The target is a macroglobulin domain-containing protein from unclassified Acidobacteriota, possibly a single domain of it.

Target sequence: MTRRPIAWLAIPALLLTAGAAPGGARDVVEIVLYRQYFPAPATVRFMVAVQPNADNRMLRIEADSTDMFRSSEVSLSGAGEKRLHSFTYTGLPAGSYTLRAQVYSTRDLRGTATSTLTVTGTGVR

Starting nanobody binder, numbered sequentially like the target: QVQLVESGGGLVQPGRSLRLSCAASGYILSLGSTAWYRQAPGKQRELVASIFRKGLLLYADSVKGRFTISRDNGKNTVYLQMNSLKPEDTAVYYCNVILNDYWGQGTQVTVSS

Folding the sequences together gives this model.
């Protein structure tokens, strides 16, 4: 097997306090994928990068396909929150998925990121 | 074969500037997210700055306002501009492609009078 061992250095929780400009139409959140195609059933590991902001309260993650929907919610602690959030979804059946990451304040959606991925199947006879 | 090569480190006085480069071969940096890490002797490696594929930039609090991460896609290179250097910035600096586990060998930065 020629796959390198994933010597995941645990990405240390960073204390990033961004004196960032207001969030408006700017990127607030981004999804990090290392590939877009996975064989079924899939284990999908990804990260979500969040620009810290005092108004952040919740990060909602969705994996959405015609026949499968999964979601996760993480509380955000505002300007002192960590920047990188790791997620793993296991056992995903074949399908086309939209990953969606949304950062909310108490009252408003502050930003959205999307990425697509495909879980390829072997189930067609 | 993926290689990441850091350069631009050195010995400088406090208050000076350095620019680190991370040049890649065998991988297109604009298709991924790249981070600079640093590790001082006896300390854990810490994330310094990140540039994400779609352009989000994140910085550690200790470097915000002094360091700037950027990418030159034509040269397949990510940079870390380090201004107003302090002795606590002394470390080996490493370039990393996030989630793909590609790492450079590191470049030493020493800030001392």
């Amino acid at each position: 097997m020629t796959r390198r061992p994933i010597a995941w250095l645990a990405i240390p929780a960073l204390l990033l306090t961004a004196g960032a400009a207001p969030g408006g139409a700017r990127d607030v959140v981004e999804i990090v994928l290392y590939r877009q195609y996975f064989p079924a059933p899939a284990t999908v590991r990804f990260m979500v990068a969040v620009q810290p902001n005092a108004d952040n309260r919740m990060l909602r993650i969705e994996a959405d396909s015609t026949d499968m929907f999964r979601s996760s919610e993480v509380s955000l602690s505002g300007a002192g929150e960590k920047r990188l959030h790791s997620f793993t979804y296991t056992g995903l059946p074949a399908g086309s998925y939209t990953l969606r990451a949304q950062v909310y304040s108490t009252r408003d959606l502050r930003g959205t990121a999307t990425s697509t991925l495909t879980v390829t199947g072997t189930g067609v006879r | 074969q993926v290689q990441l090569v850091e350069s631009g480190g050195g010995l400088v006085q406090p208050g000076r500037s350095l620019r680190l480069s991370c040049a890649a071969s065998g991988y297109i940096l604009s298709l991924g997210s790249t981070a600079w890490y640093r590790q001082a002797p006896g300390k854990q490696r810490e994330l310094v700055a990140s540039i994400f594929r779609k352009g989000l930039l994140l910085y550690a609090d200790s470097v915000k306002g002094r360091f700037t991460i950027s990418r030159d896609n034509g040269k397949n290179t990510v940079y870390l501009q380090m201004n107003s250097l302090k002795p606590e910035d002394t470390a080996v600096y490493y370039c990393n492609v996030i989630l793909n586990d590609y790492w450079g060998q590191g470049t030493q930065v020493t800030v001392s009078s």

All structures and binding effects described here are computed, and none has been measured.

## Positions 52 and 55

What do F52→Y and G55→F do in the binder's CDR2? They bring a large predicted loss. F52 rests against target E30, V32, A49 and L84, while G55 only grazes E30. The variant has no reliable pose, so crowding by the added hydroxyl or ring is only a possible explanation.

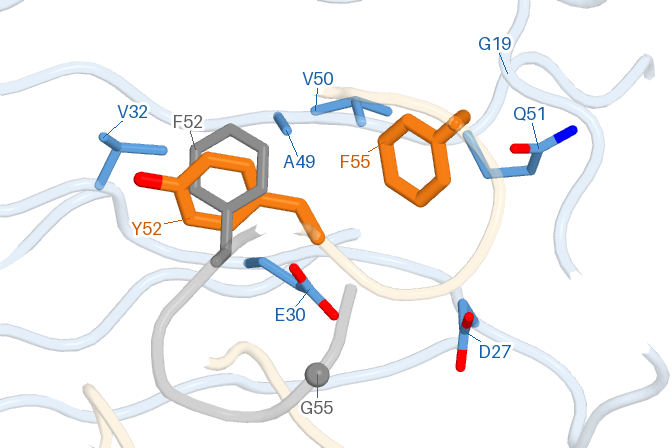
F52→Y and G55→F near target E30, V32 and A49, with old side chains gray, new ones orange and target residues blue. Here and below, any dashes link polar atoms that lie close in one sampled model; a bond that most other predictions lack is treated as absent in the text.

## Positions 59 and 102

How does the binder fare with Y59→F in CDR2 and Y102→F in CDR3? Computed binding goes up, and both substitutions enter the running best. The pose shifts, and position 59 goes from brushing target R83 to forming a backbone hydrogen bond with it. Position 102 makes no lasting contact either way. Removing the hydroxyls may let the binder settle differently, but neither substitution can take sole credit.

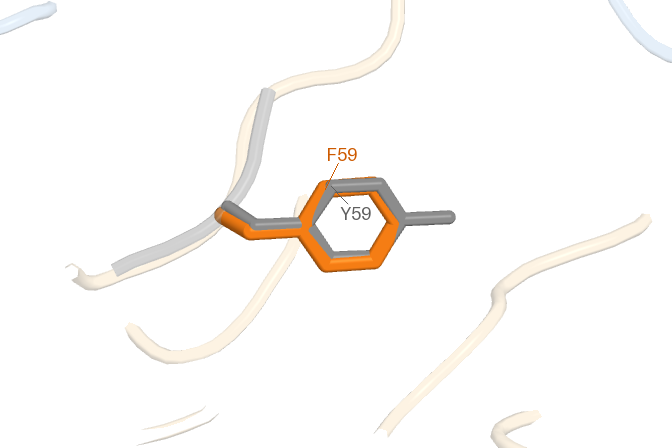
Y59→F, with the old binder laid onto the new pose and no target residue close enough to draw.

## Positions 53 and 98

What follows from R53→N in CDR2 and I98→M in CDR3? The pair is expected to reduce affinity sharply, and it leaves no dependable pose. Binder R53 has a backbone hydrogen bond with target E30, and I98 lightly touches target V32 and M47. These contacts do little to explain so large a loss.

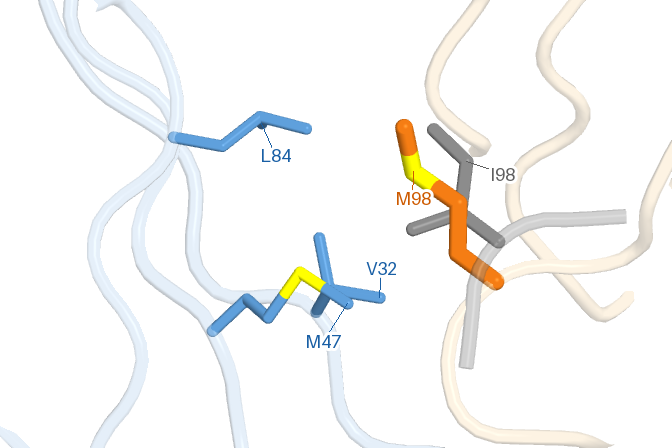
I98→M beside target V32, M47 and L84.

## Positions 54 and 100

What about K54→Y in CDR2 with N100→L in CDR3? The result is a predicted gain, and both are carried forward. Y54 gives up lysine's hydrogen bond to the backbone of target T114, keeps the packing and backbone bond with E30, and reaches target A21, P22 and G23. L100 lies against target Y34, which asparagine only skimmed, and binder S33 and I98 gain backbone hydrogen bonds with Y34. Added nonpolar contact at either position could contribute.

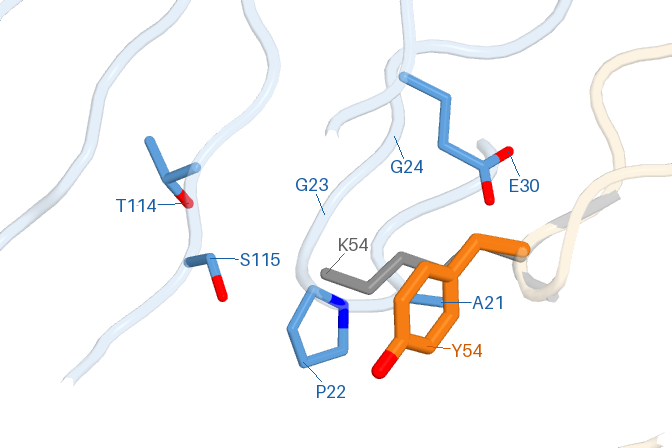
K54→Y among target A21, P22, G23, E30 and T114.

## Positions 52 and 100

How do F52→K and L100→F compare with the running best? Computed binding drops steeply, with no trustworthy pose. Lysine would bring a charge to where binder F52 meets the nonpolar target V32, A49 and L84. Phenylalanine may also fit against target Y34 less well than leucine does.

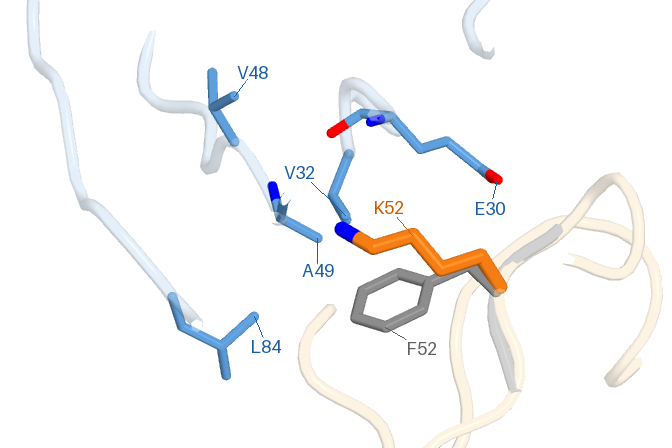
F52→K near target E30, V32, A49 and L84, with the variant laid onto the earlier pose.

## Position 99

What does L99→K do by itself in CDR3? It causes a large predicted loss. Binder L99 nestles against target V32, Y34, R45, F46 and M47 and has a backbone hydrogen bond with R45. In a different pose, K99 instead lies against target R26 and forms a salt bridge with D27. The largely hydrophobic original site probably cannot accommodate a charge, and the new bridge does not compensate.

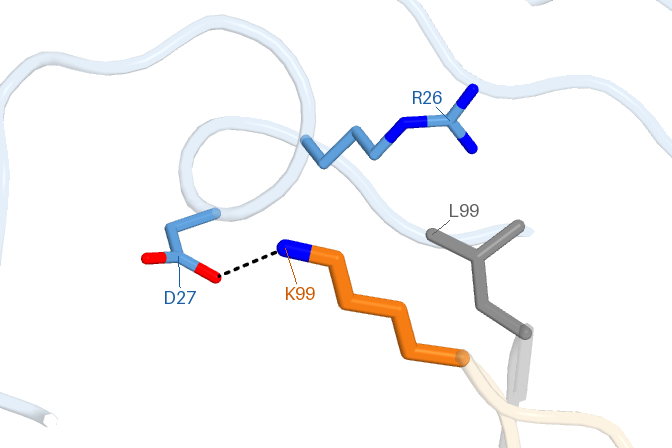
L99→K near target R26 and D27, with the old binder laid onto the new pose.

## Positions 31 and 52

What happens with L31→V in CDR1 and F52→L in CDR2? Together they are expected to reduce affinity greatly, and no convincing pose emerges. Binder L31 hardly meets target Y34, whereas F52 covers target E30, V32, A49 and L84. Both replacements are hydrophobic, so the trouble may lie in their shape.

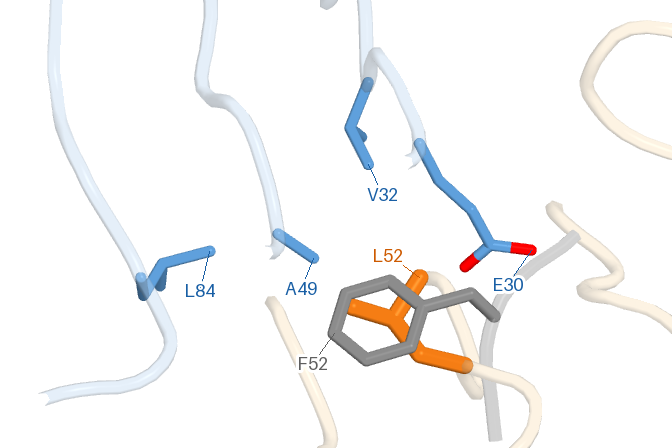
F52→L beside target E30, V32, A49 and L84.

## Position 52

What if F52→G removes that side chain altogether? Computed binding goes up, and G52 joins the running best. The ring's packing against target E30, V32, A49 and L84 shrinks to a faint touch on E30. However, binder L47 and I98 now reach target L84, and binder L58 reaches A49. Removing the ring seems to let these neighbors close onto the same surface.

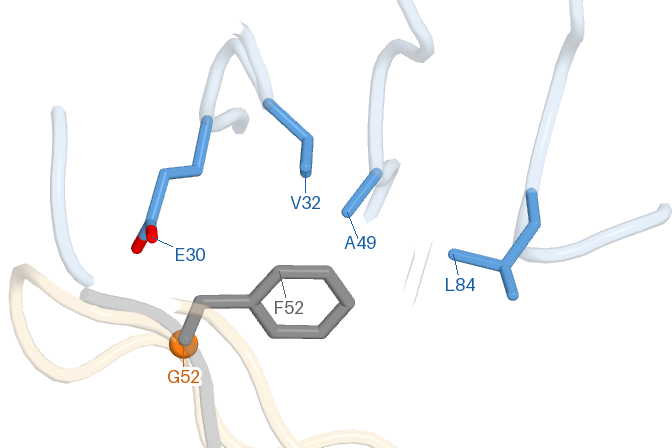
F52→G beside target E30, V32, A49 and L84.

## Positions 56 and 100

How does the design respond to L56→F and L100→I? The predicted loss is large, and the pose becomes unreliable. Binder L56, in CDR2, fits against target R26, D27, V29, E30 and A49 and has a backbone hydrogen bond with E30. A rigid ring might disrupt that fit, although the altered branching at 100, next to target Y34, could also be responsible.

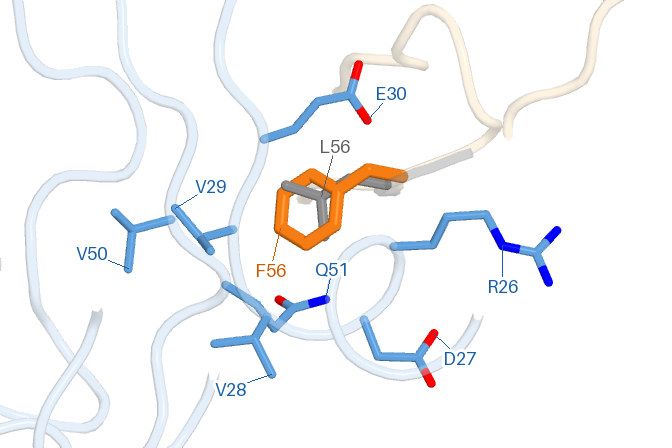
L56→F near target R26, D27, V29 and E30, with the variant laid onto the earlier pose.

## Positions 52 and 99

What comes of G52→D with L99→V? Computed binding falls a long way, without a credible pose. Aspartate would put a negative charge near target E30, which binder G52 only brushes. Valine is shorter than leucine and may not span target V32, Y34, R45 and F46. Either effect could account for the loss.

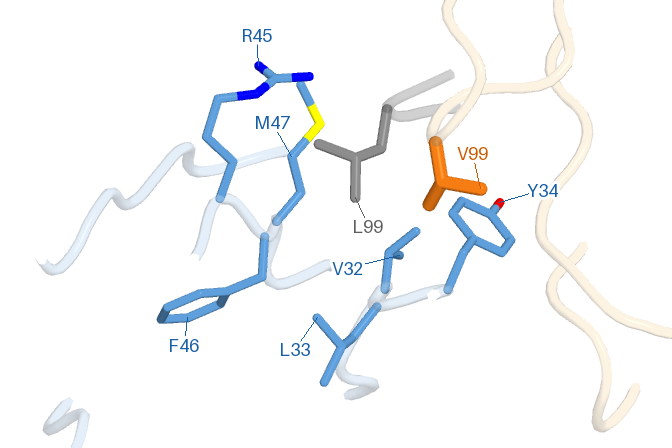
L99→V near target V32, Y34, R45 and F46, with the variant laid onto the earlier pose.

## Positions 56 and 100 again

What is the effect of L56→I and L100→N? They are expected to reduce affinity markedly, and no pose is dependable. Isoleucine branches close to the backbone and could disturb the binder's fit along target R26, D27, V29 and E30. Asparagine offers target Y34 less nonpolar surface, though earlier designs hold a pose with it.

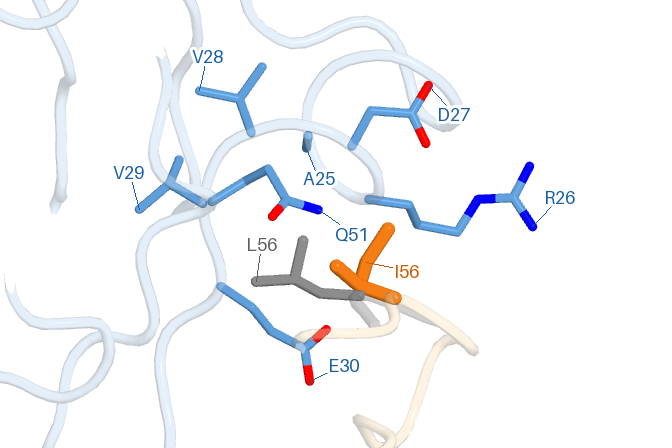
L56→I near target R26, D27, V29 and E30, with the variant laid onto the earlier pose.

## Positions 33 and 100

Where do S33→M in CDR1 and L100→S lead? Predicted binding stays about level, and neither is adopted. M33 keeps serine's contact with target V32 and adds A49, but loses the backbone hydrogen bond with Y34. S100 still rests on target Y34, now joined by binder Y27, V97 and F102.

Meanwhile, binder L47 leaves target L84, L58 leaves A49, and I98 loses its backbone bond with Y34. The gains and losses appear to cancel.

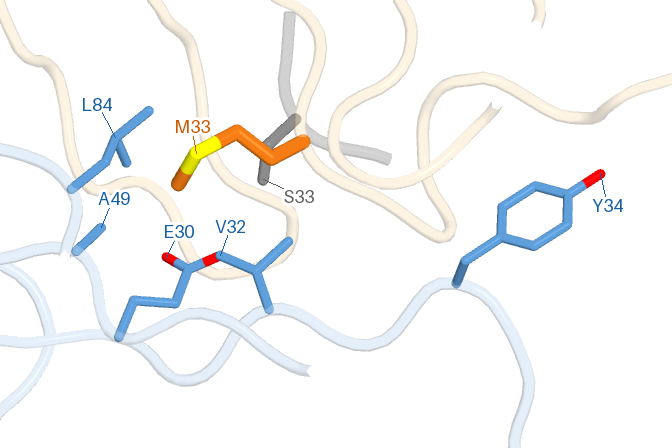
S33→M near target V32, Y34 and A49.

## Position 52 again

What does G52→S alone do? It gives a large predicted loss and no reliable pose. Binder G52 scarcely touches target E30, so lost contact is an unlikely cause. With the neighboring residues closed in, even serine may lack room, or the loop may need glycine's backbone freedom.

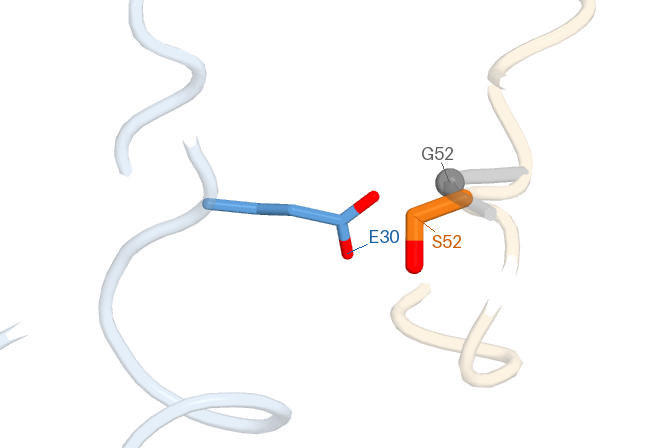
G52→S beside target E30, with the variant laid onto the earlier pose.

## Position 100

And L100→I on its own? Computed binding goes down sharply, leaving no trustworthy pose. Isoleucine matches leucine in size and hydrophobicity, so its branching probably disturbs the loop or its fit against target Y34. This substitution could therefore explain the earlier loss when it accompanies L56→F.

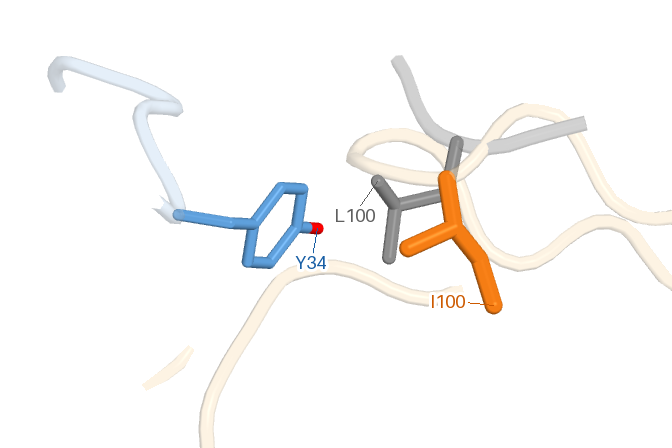
L100→I beside target Y34, with the variant laid onto the earlier pose.

## Positions 33 and 59

How do S33→G and F59→Y fare? A large predicted loss follows, with no convincing pose. Binder S33 contacts target V32 and has a backbone hydrogen bond with Y34, while F59 has one with target R83. Glycine may loosen CDR1, and restoring tyrosine may undo the earlier pose shift, but their effects cannot be separated.

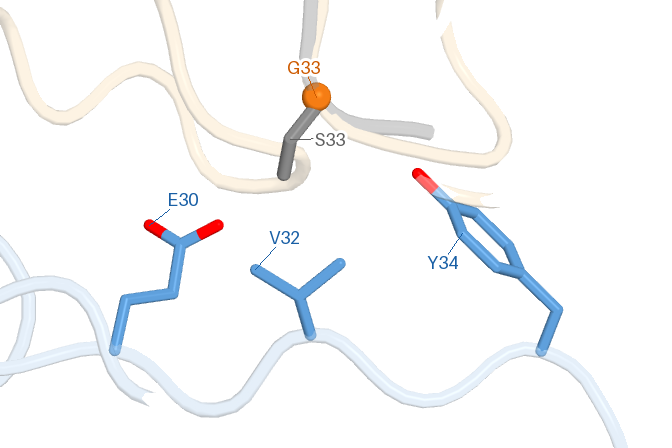
S33→G near target V32 and Y34, with the variant laid onto the earlier pose.

## Positions 32 and 59

What results from G32→N in CDR1 and F59→L? The pair is expected to reduce affinity substantially, and the pose is uncertain. Binder G32 only grazes target Y34, and F59 meets target R83 through a backbone bond that leucine could in principle keep. The contacts leave this loss unexplained.

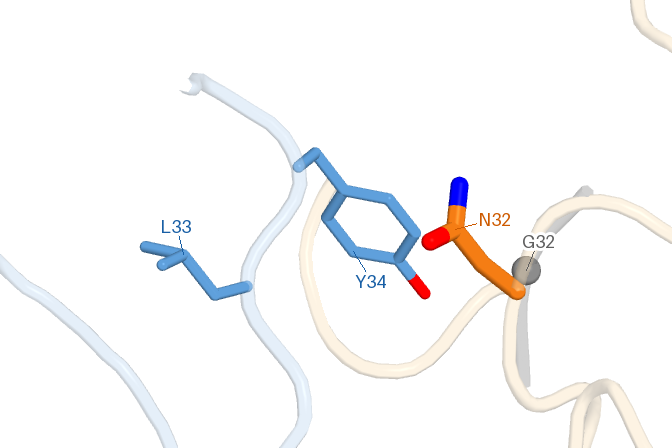
G32→N near target L33 and Y34, with the variant laid onto the earlier pose.

## Positions 33 and 52

What happens when S33→Y and G52→L both add bulk? Computed binding goes down steeply. Y33 touches target V32 and Y34 and hydrogen-bonds to the backbone of target I31, but serine's bond with Y34 is gone. L52 presses against target E30. The pose shifts, and binder L99 loses its packing and backbone bond with target R45, suggesting that the extra bulk displaces CDR3.

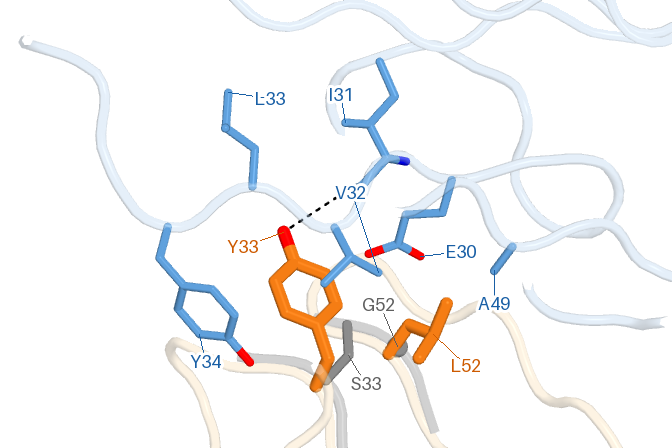
S33→Y and G52→L near target E30, I31, V32 and Y34.

## Positions 54 and 100 again

How does the binder respond to Y54→Q and L100→G? The predicted loss is large. Q54 preserves tyrosine's packing and backbone bond with target E30, but G100 makes only slight contact with target Y34. Binder Y27 and F102 move against Y34, while S33 and I98 lose their backbone bonds with it and I98 leaves target L84. These changes point toward position 100, without excluding a role for 54.

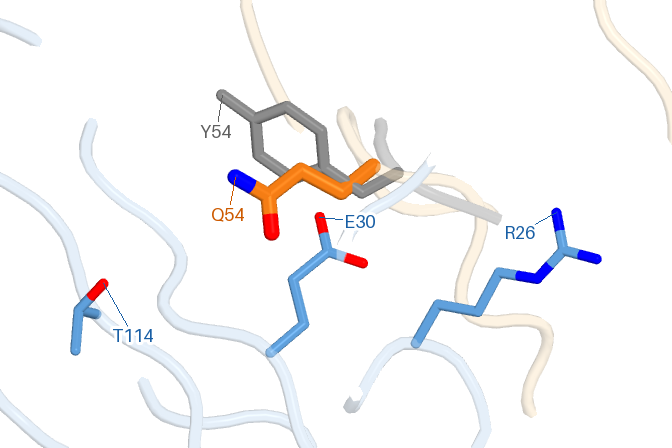
Y54→Q near target R26, E30 and T114.

## Positions 99 and 100

What do L99→Y and L100→F do side by side in CDR3? Computed binding declines greatly, and no credible pose remains. Binder L99 fits against target V32, Y34, R45 and F46, with L100 also on Y34. The rings may be too bulky or rigid for that surface.

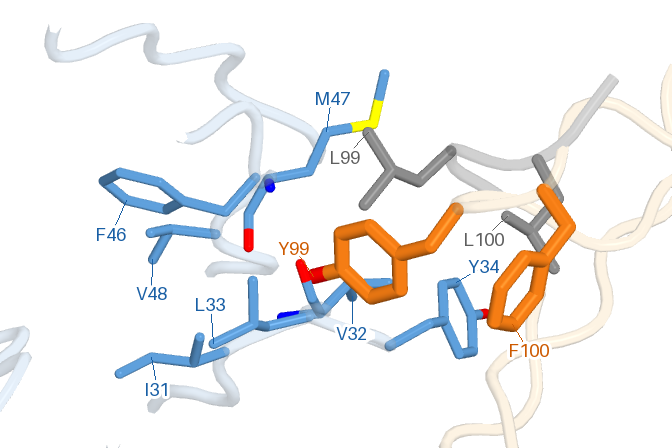
L99→Y and L100→F near target V32, Y34 and F46, with the variant laid onto the earlier pose.

## What the predictions favor

The best design overall carries F52→G, K54→Y, Y59→F, N100→L and Y102→F. Its interface is confidently modelled, and its predicted binding is far better than that of the starting nanobody.

Final sequence: QVQLVESGGGLVQPGRSLRLSCAASGYILSLGSTAWYRQAPGKQRELVASIGRYGLLLFADSVKGRFTISRDNGKNTVYLQMNSLKPEDTAVYYCNVILLDFWGQGTQVTVSS

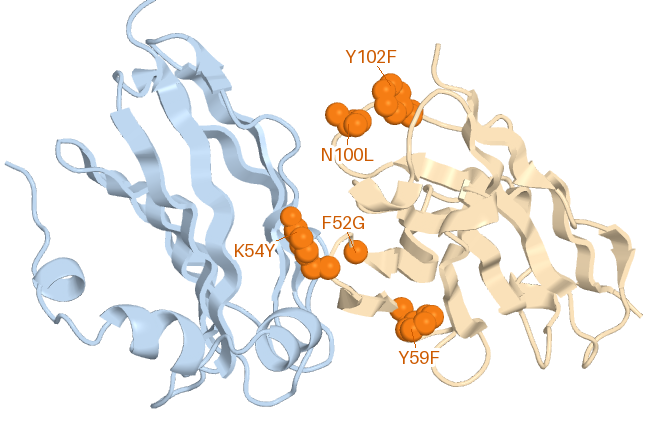
The whole final complex, with the target pale blue, the binder pale orange and side chains that differ from the start shown as orange spheres.

The predictions favor a binder that combines backbone hydrogen bonds with closely fitted nonpolar side chains. In CDR2, binder R53, Y54 and L56 form backbone bonds with target E30, L57 with Q51, and F59 with R83. Binder L56 and L58 supply packing around target A49, and framework D61 forms a salt bridge with target R83, although binder K64 places a like charge nearby.

Around target V32, Y34, R45 and F46, the preferred arrangement is leucine at binder 99 and 100, supported by backbone bonds from S33 and I98 to Y34. Serine at 100 holds level only in a candidate that also carries M33. At binder 52, glycine is favored over phenylalanine, apparently because it lets L47, L58 and I98 reach target A49 and L84. Tyrosine at 54, phenylalanine at 59 and leucine at 56 are worth keeping, although none is tested alone.

The clearest things to avoid are a positive charge at binder 99, isoleucine at 100, and even a small side chain such as serine at 52. Against this target, neither chemical similarity nor an added contact guarantees that predicted affinity is preserved.